The target is a DUF4833 domain-containing protein from Mucilaginibacter, and the binder is a helical minibinder of 85 residues.

Target sequence: MKIAAAILLNFSLLLHTSFTYKTVSNTTIDVTTATDTASRKVKPKAMSFPVPAVANKLFYIQRDPNTNTIIYDLNVDNKGQLDTDNPVHPYWIKYNEKGQKEELNFIQRKFAYGVVTKPLDNGKFDVRLVSYKKYPLSLMKSATDNKYHIYATIGKKEAIVTRIFVRIDGGTFWIPNVLYVEVKGNDPITGKEVIERFKP

Starting binder: MSPMAREVVNLFLQFWELAAKIAEEEGSEKNAQEVRQMIAGVKEYAEELDTREVVEMLLFLLRNAEDPEFIKIRKKLQKIYKEMQ

Predicted structure:
């Protein structure tokens, strides 16, 4: 492996998992595209995006076309006490590989898939995805089940978030053509599913 | 190397220097050392980097930046990217 390819491989290790990019193997290559992204055909929704079997997850994120999934867990210790400095713990389940758990690396956490949290009154937290800080999330206990959930406005109603899905068709590896973001959740009173799609 | 490519390499190094500072402020010497190794690699192999790919990657990573130093880098990269079109 050339030394330049080793550097780009290290960048891949920092950023990889949901993104694919072409390794630069020669200094004369000016243009590369993410072949997976640019050549991906639109897939039916019924294609096998897995539903994580992780108990007590807050929600999860999936990004077309890769089945690797980011789980957002409540960060509690062995006694069930919430880590109030870092109440949300994101990590991978690599369904596109062996289904193994992997921690986010530093760059993924700070610039792509991590969260920023701010404590509010009464044990609530403002939560923002680092990749989409304009979309407000709240972490708080439900009066109905006495469990922590992530809340968002979905279809003009407050709802418990369960899944965020990014539908992609084309573009480059770093600048994908996002068809829509789908936020799925449950009405906290009726338990019925609510869904909203928007273009970011 | 062209003046544009040289400017992109300098902005790439500025990005990694700021990332190293963040890792140090969080108390993670392991992460800080990993970032410093990336800085050394960028300096050594600058002429072999794909300039357009670096610009696109950094614009992606910085799209939601709120830190003034990262915003300054993003603005310069946005101008460079327009010139590439």
């Amino acid at each position: 492996m050339k030394i330049a390819a080793a550097i780009l491989l290290n960048f891949s290790l920092l950023l990889h998992t949901s993104f694919t990019y072409k390794t630069v193997s020669n200094t004369t290559i000016d243009v590369t595209t993410a072949t997976d992204t640019a050549s991906r055909k639109v897939k039916p929704k019924a294609m096998s995006f897995p539903v994580p079997a992780v108990a007590n997850k807050l929600f999860y994120i999936q990004r077309d076309p890769n089945t690797n999934t980011i789980i957002y867990d409540l960060n509690v210790d062995n006694k069930g006490q919430l880590d109030t400095d870092n109440p949300v713990h994101p990590y991978w389940i690599k369904y596109n590989e062996k289904g193994q758990k992997e921690e986010l690396n530093f760059i993924q956490r700070k610039f792509a898939y991590g969260v920023v949290t701010k404590p509010l009154d009464n044990g609530k937290f403002d939560v923002r995805l680092v990749s989409y800080k304009k979309y407000p999330l709240s972490l708080m206990k439900s009066a109905t089940d006495n469990k922590y959930h992530i809340y968002a406005t979905i279809g003009k109603k407050e709802a418990i978030v369960t899944r965020i899905f990014v539908r992609i068709d084309g573009g480059t590896f770093w600048i994908p053509n996002v068809l829509y973001v789908e936020v799925k959740g449950n009405d906290p009173i009726t338990g019925k599913e609510v869904i909203e799609r928007f273009k970011p | 190397m062209s003046p544009m490519a040289r400017e992109v390499v300098n902005l790439f190094l500025q990005f990694w220097e700021l990332a190293a500072k963040i890792a140090e402020e969080e108390g993670s010497e392991k992460n800080a050392q990993e970032v410093r190794q990336m800085i050394a690699g960028v300096k050594e192999y600058a002429e072999e980097l794909d300039t357009r790919e670096v610009v696109e990657m950094l614009l992606f990573l910085l799209r939601n930046a709120e830190d003034p130093e990262f915003i300054k880098i993003r603005k310069k990269l946005q101008k460079i990217y327009k010139e590439m079109q």

The target's site includes a helical patch where hydrophobic F106, I107 and F111 sit beside positively charged R109 and K110, along with loops carrying S131 and W174 and an N-terminal stretch around F11. None of these binders has been made or tested, so every structure and binding effect here is a prediction. Each variant is built on and compared with the best design so far, called the reference.

Q: Should M38I+D50R be avoided?

A: Not necessarily; the pair is predicted to be neutral. In binder helix 2, M38 rests against the target's N10, F11 and L14, whereas the shorter isoleucine only grazes F11. The loop substitution D50R adds a faint touch on target L8. The contacts don't explain why the lost packing costs nothing, and the starting design remains the reference.

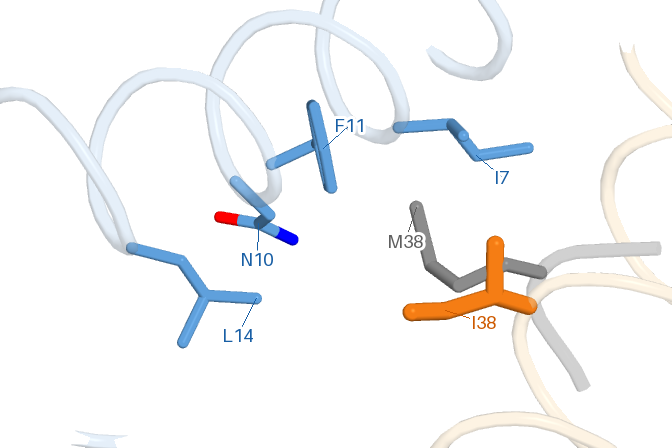
M38I near target I7, N10, F11 and L14, with the old side chain in gray, the new one in orange and target residues in blue. Here and below, any dashes link polar atoms that lie close in one sampled model; the description keeps to bonds found in a majority of the models.

Q: Is the R52L+K72R variant predicted to bind the target more strongly?

A: Yes, it appears to. Neither position 52 in binder helix 3 nor 72 in helix 4 holds a lasting target contact, before or after. An effect on the binder's own fold is possible, but neither substitution can be credited alone. Both enter the reference.

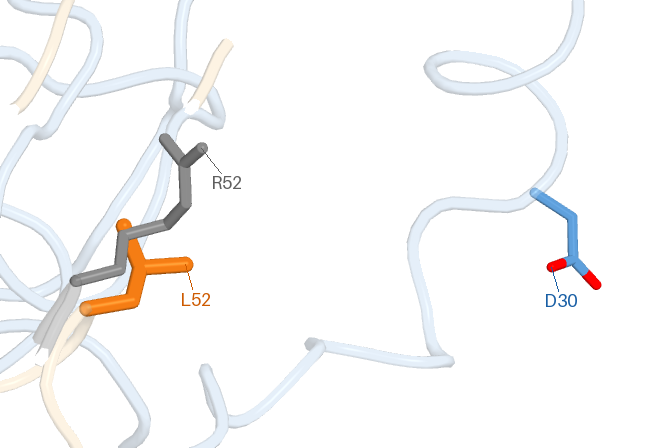
R52L, shown with target D30.

Q: Does E26A confer improved recognition of the target?

A: No, predicted recognition worsens sharply. E26, in binder helix 1, forms salt bridges with target R109 and K110. Alanine has neither the charge nor the reach for this, and the variant cannot be placed reliably on the target. The glutamate probably helps anchor the binder, and it stays.

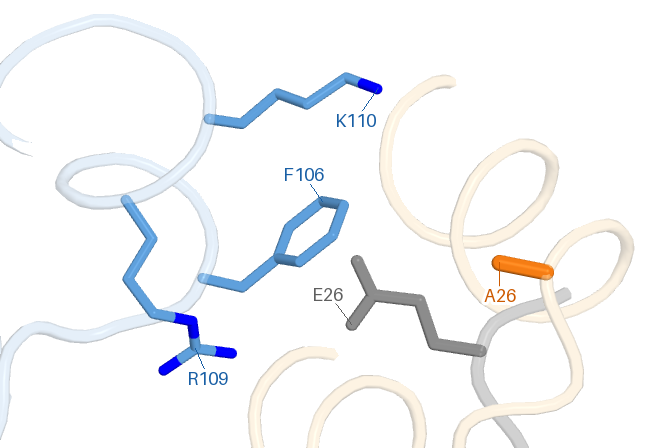
E26A beside target F106, R109 and K110.

Q: Would A20L make the binder better?

A: Probably, yes; predicted binding improves. Neither alanine nor leucine at this helix 1 position keeps contact with the target. The larger side chain might fill space between the binder's helices, though that is conjecture. A20L is carried forward.

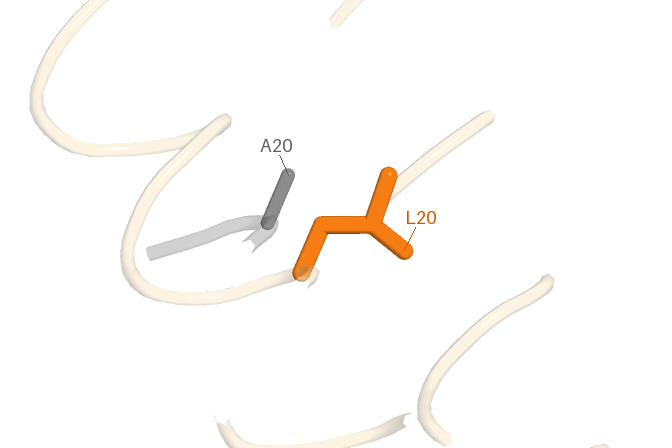
A20L, with no target residue near enough to draw.

Q: Does W16L+A65V make this a better binder?

A: Yes, a far better one in the prediction. In helix 1, W16 lies against target I107, a contact that leucine gives up. In the loop after helix 3, valine reaches target F111 where alanine had no stable contact, putting a branched hydrophobic group against an aromatic ring.

The binder also repositions. Its N31 gains a hydrogen bond to target R109, its E34 bonds to the backbone of target F106, and its M38 settles against target N105. Meanwhile, binder E26 loses its bridge to R109, and binder L62 leaves F111. The gain could stem from either substitution or the rearrangement they bring, and both join the reference.

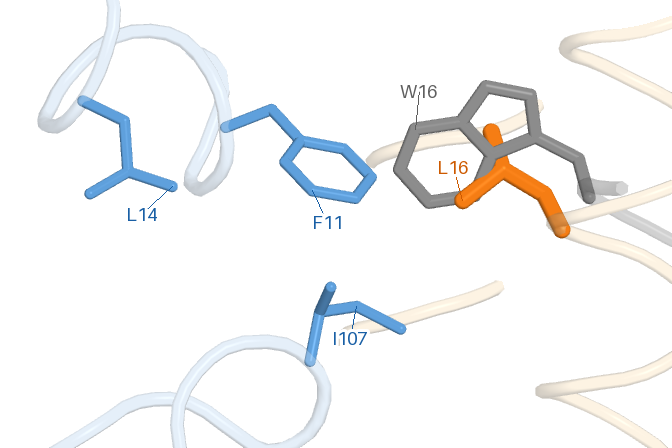
W16L with target F11, L14 and I107.

Q: Should L16Q+E56H be avoided?

A: Yes, predicted binding drops steeply. E56 in binder helix 3 hydrogen-bonds to target T172 and nestles against T172, W174 and I175. Histidine keeps W174 and I175 but loses T172, and the binder moves. That loss is a plausible cause, although polar glutamine at 16, which like leucine stays off the target, could also disturb the binder's packing. Neither is kept.

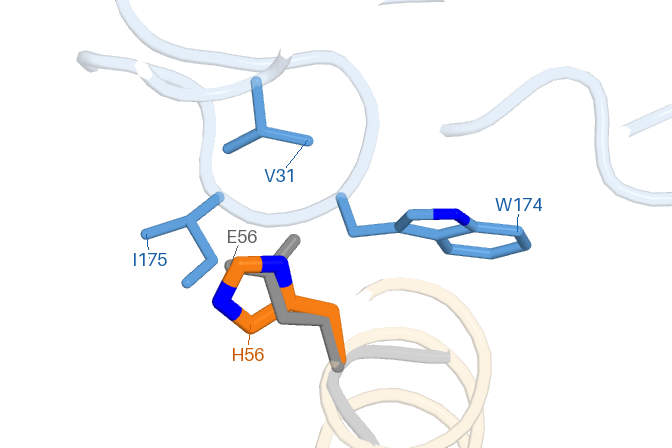
E56H with target V31, W174 and I175, the old binder overlaid on the new pose.

Q: Is the N31D variant predicted to bind the target more strongly?

A: No, it appears comparable. In binder helix 2, aspartate preserves the packing against target F106 and turns the hydrogen bond with R109 into a salt bridge. Binder A19 also meets target F111. The cost of stripping water from a charged group may offset the added attraction. The reference keeps N31.

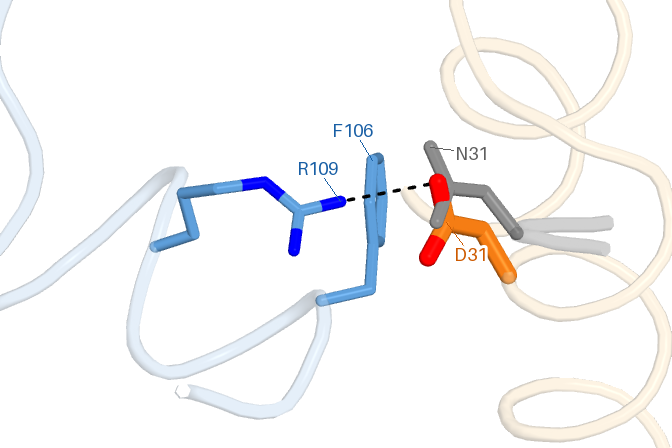
N31D beside target F106 and R109.

Q: Does N31D+E69G confer improved recognition of the target?

A: No; modelled recognition is unaffected. D31 again pairs with target R109 and leans on F106, while position 69 in helix 4 stays off the target as either residue. The pose adjusts, bringing binder A19 to target F111 and binder M57 to target F11, but the reference stands.

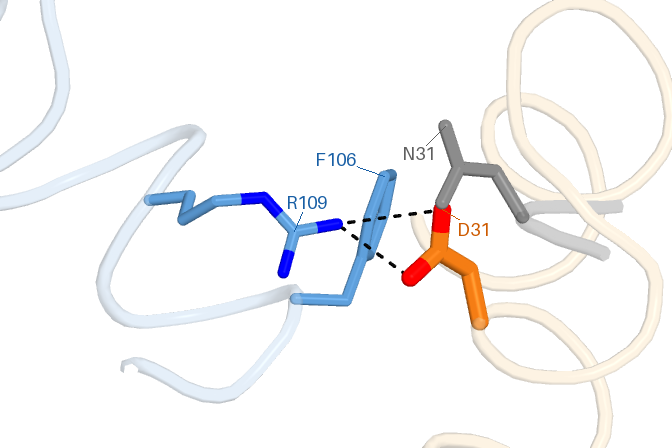
N31D in the paired variant, with target F106 and R109.

Q: Would N64L make the binder better?

A: Probably not; predicted binding looks unchanged. The binder's loop residue N64 hydrogen-bonds to the backbone of target V130 and S131. Leucine's side chain cannot do so and rests on S131 instead. Elsewhere, binder Y45 and E48 meet target I3, and binder F60 meets target A112, which may compensate. N64 stays.

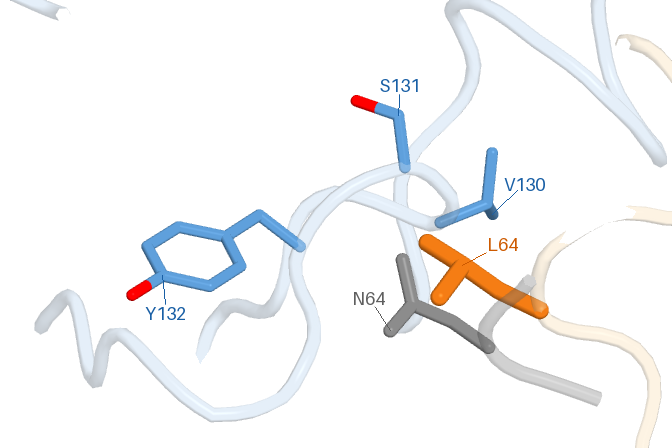
N64L with target V130, S131 and Y132.

Q: Does E29T+I71K make this a better binder?

A: No, it is computed to be about the same. Position 29 in helix 2 and position 71 in helix 4 make no persistent target contact in either form, which may be why their charges can change freely. Binder Y45 picks up target I3, but the pair is not retained.

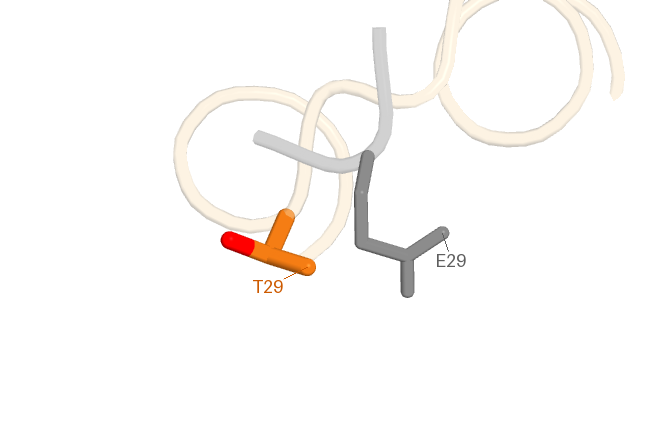
E29T, with no target residue within drawing range.

Q: Should N64G be avoided?

A: Not necessarily; the prediction is neutral. Glycine gives up the hydrogen bonds to the target's V130 and S131 backbone and only skims V130 and K133, while binder A19 gains target F111. With both leucine and glycine tolerated, those bonds seem dispensable. The reference is unchanged.

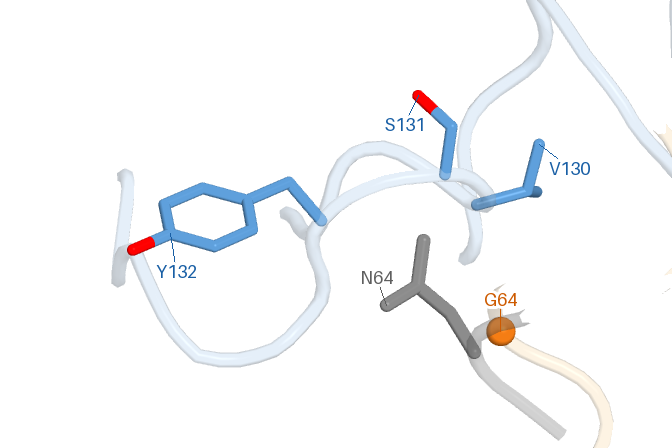
N64G with target V130, S131 and Y132.

Q: Is the Y45I+N64I variant predicted to bind the target more strongly?

A: No, it looks much the same. Y45 in binder helix 2 has no stable contact in the reference, and isoleucine there just brushes target I7. Isoleucine at 64 trades the backbone hydrogen bonds for a light touch on target V130 and S131. The binder shifts and its V42 meets target F11, but neither substitution is adopted.

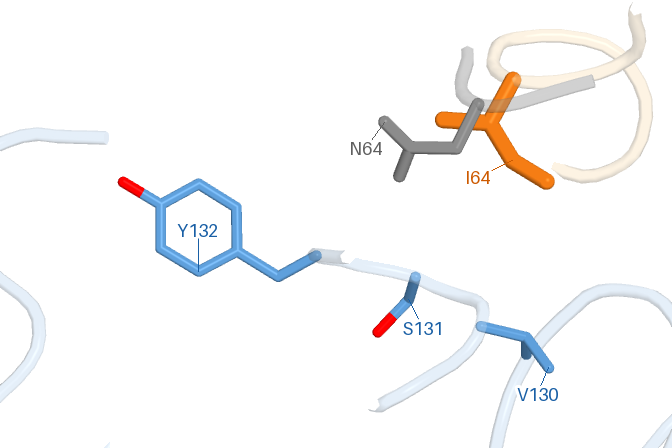
N64I with target V130, S131 and Y132.

Q: Does E25D+N31D confer improved recognition of the target?

A: No; predicted recognition holds level. Shortening the acid at 25 in helix 1 leaves it without a target partner. D31 once more lies against target F106 and bridges to R109, and a change in pose brings binder M57 onto target F11. The charge pair seems worth about as much as asparagine's hydrogen bond, and the reference stands.

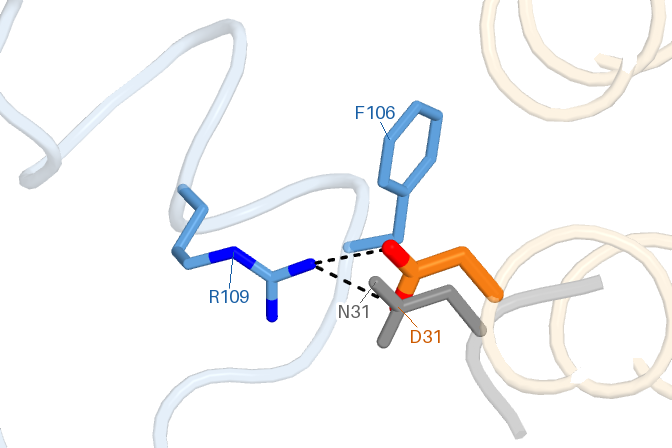
N31D in this variant, beside target F106 and R109.

Q: Would M38S make the binder better?

A: Probably not; it looks unchanged in the model. Serine abandons methionine's packing against target F11, N105 and I107, and hydrogen-bonds to the backbone of target L8. Binder F12 meets target L9, binder Y45 meets target I3, and binder E48 forms a backbone-to-backbone hydrogen bond with I3. These N-terminal contacts may balance the loss. M38 remains.

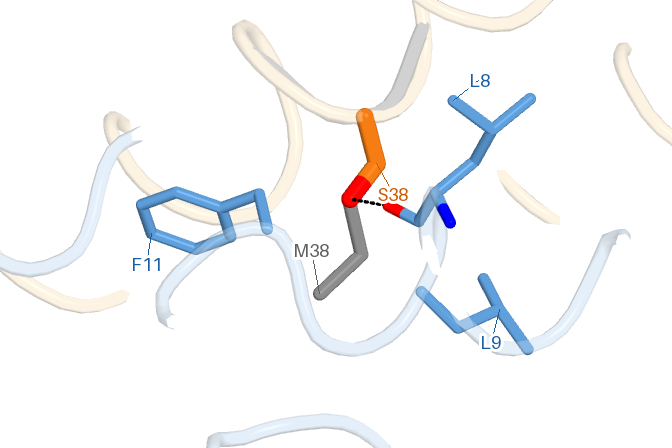
M38S with target L8, L9 and F11, the old binder overlaid on the new pose.

Q: Does F12Y+Y45R make this a better binder?

A: No, it is predicted to be no different. Neither original residue engages the target consistently. With the binder repositioned, Y12 in helix 1 hydrogen-bonds to the backbone of target A5, and R45 in helix 2 lies against target I3. Extra contact with this end of the target seems to add little, and the pair is left out.

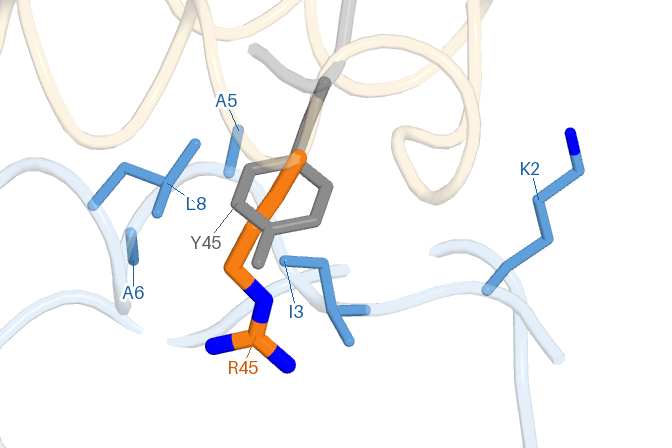
Y45R with target K2, I3, A5, A6 and L8.

The best design overall carries W16L+A20L+R52L+A65V+K72R. It is predicted to bind far better than the starting design, and its interface is modelled with confidence.

Final binder: MSPMAREVVNLFLQFLELALKIAEEEGSEKNAQEVRQMIAGVKEYAEELDTLEVVEMLLFLLRNVEDPEFIRIRKKLQKIYKEMQ

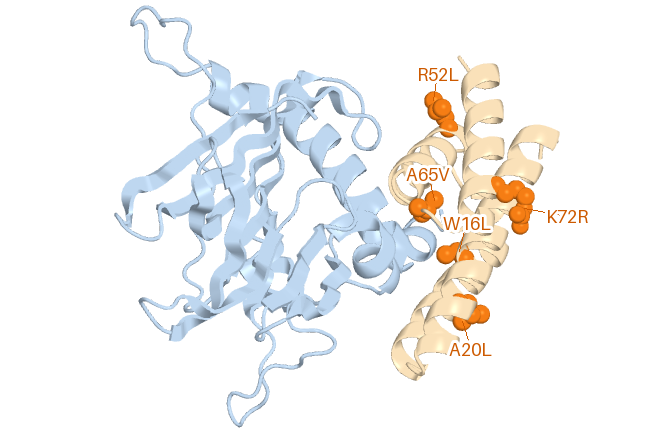
The final complex, with the target in pale blue, the binder in pale orange and side chains that differ from the start as orange spheres.

The predictions favor a binder that covers the target's aromatic residues with mostly hydrophobic side chains. Binder I22, A23 and V35 gather around target F106. Binder F15, L61, V65 and F70 cover target F111, with F15 and L61 also reaching I107, while binder M57 and F60 lie against target W174. Of these, only position 65 is varied, and only alongside W16L, so the case for them rests mainly on the modelled structure.

Around this packing, the predictions favor glutamate at binder 26, facing target K110, and probably at 56, facing target T172. Binder E34 adds a hydrogen bond to the target's F106 backbone, and either asparagine or aspartate at 31 suits target R109. Binder positions 38 and 64 accept quite different side chains, and added contacts with the target's N-terminus bring no clear gain. The favored design also has L16, L20, L52 and R72, so positions without lasting target contacts deserve attention too. The changes to avoid, on these predictions, are trimming E26 to alanine and combining glutamine at 16 with histidine at 56.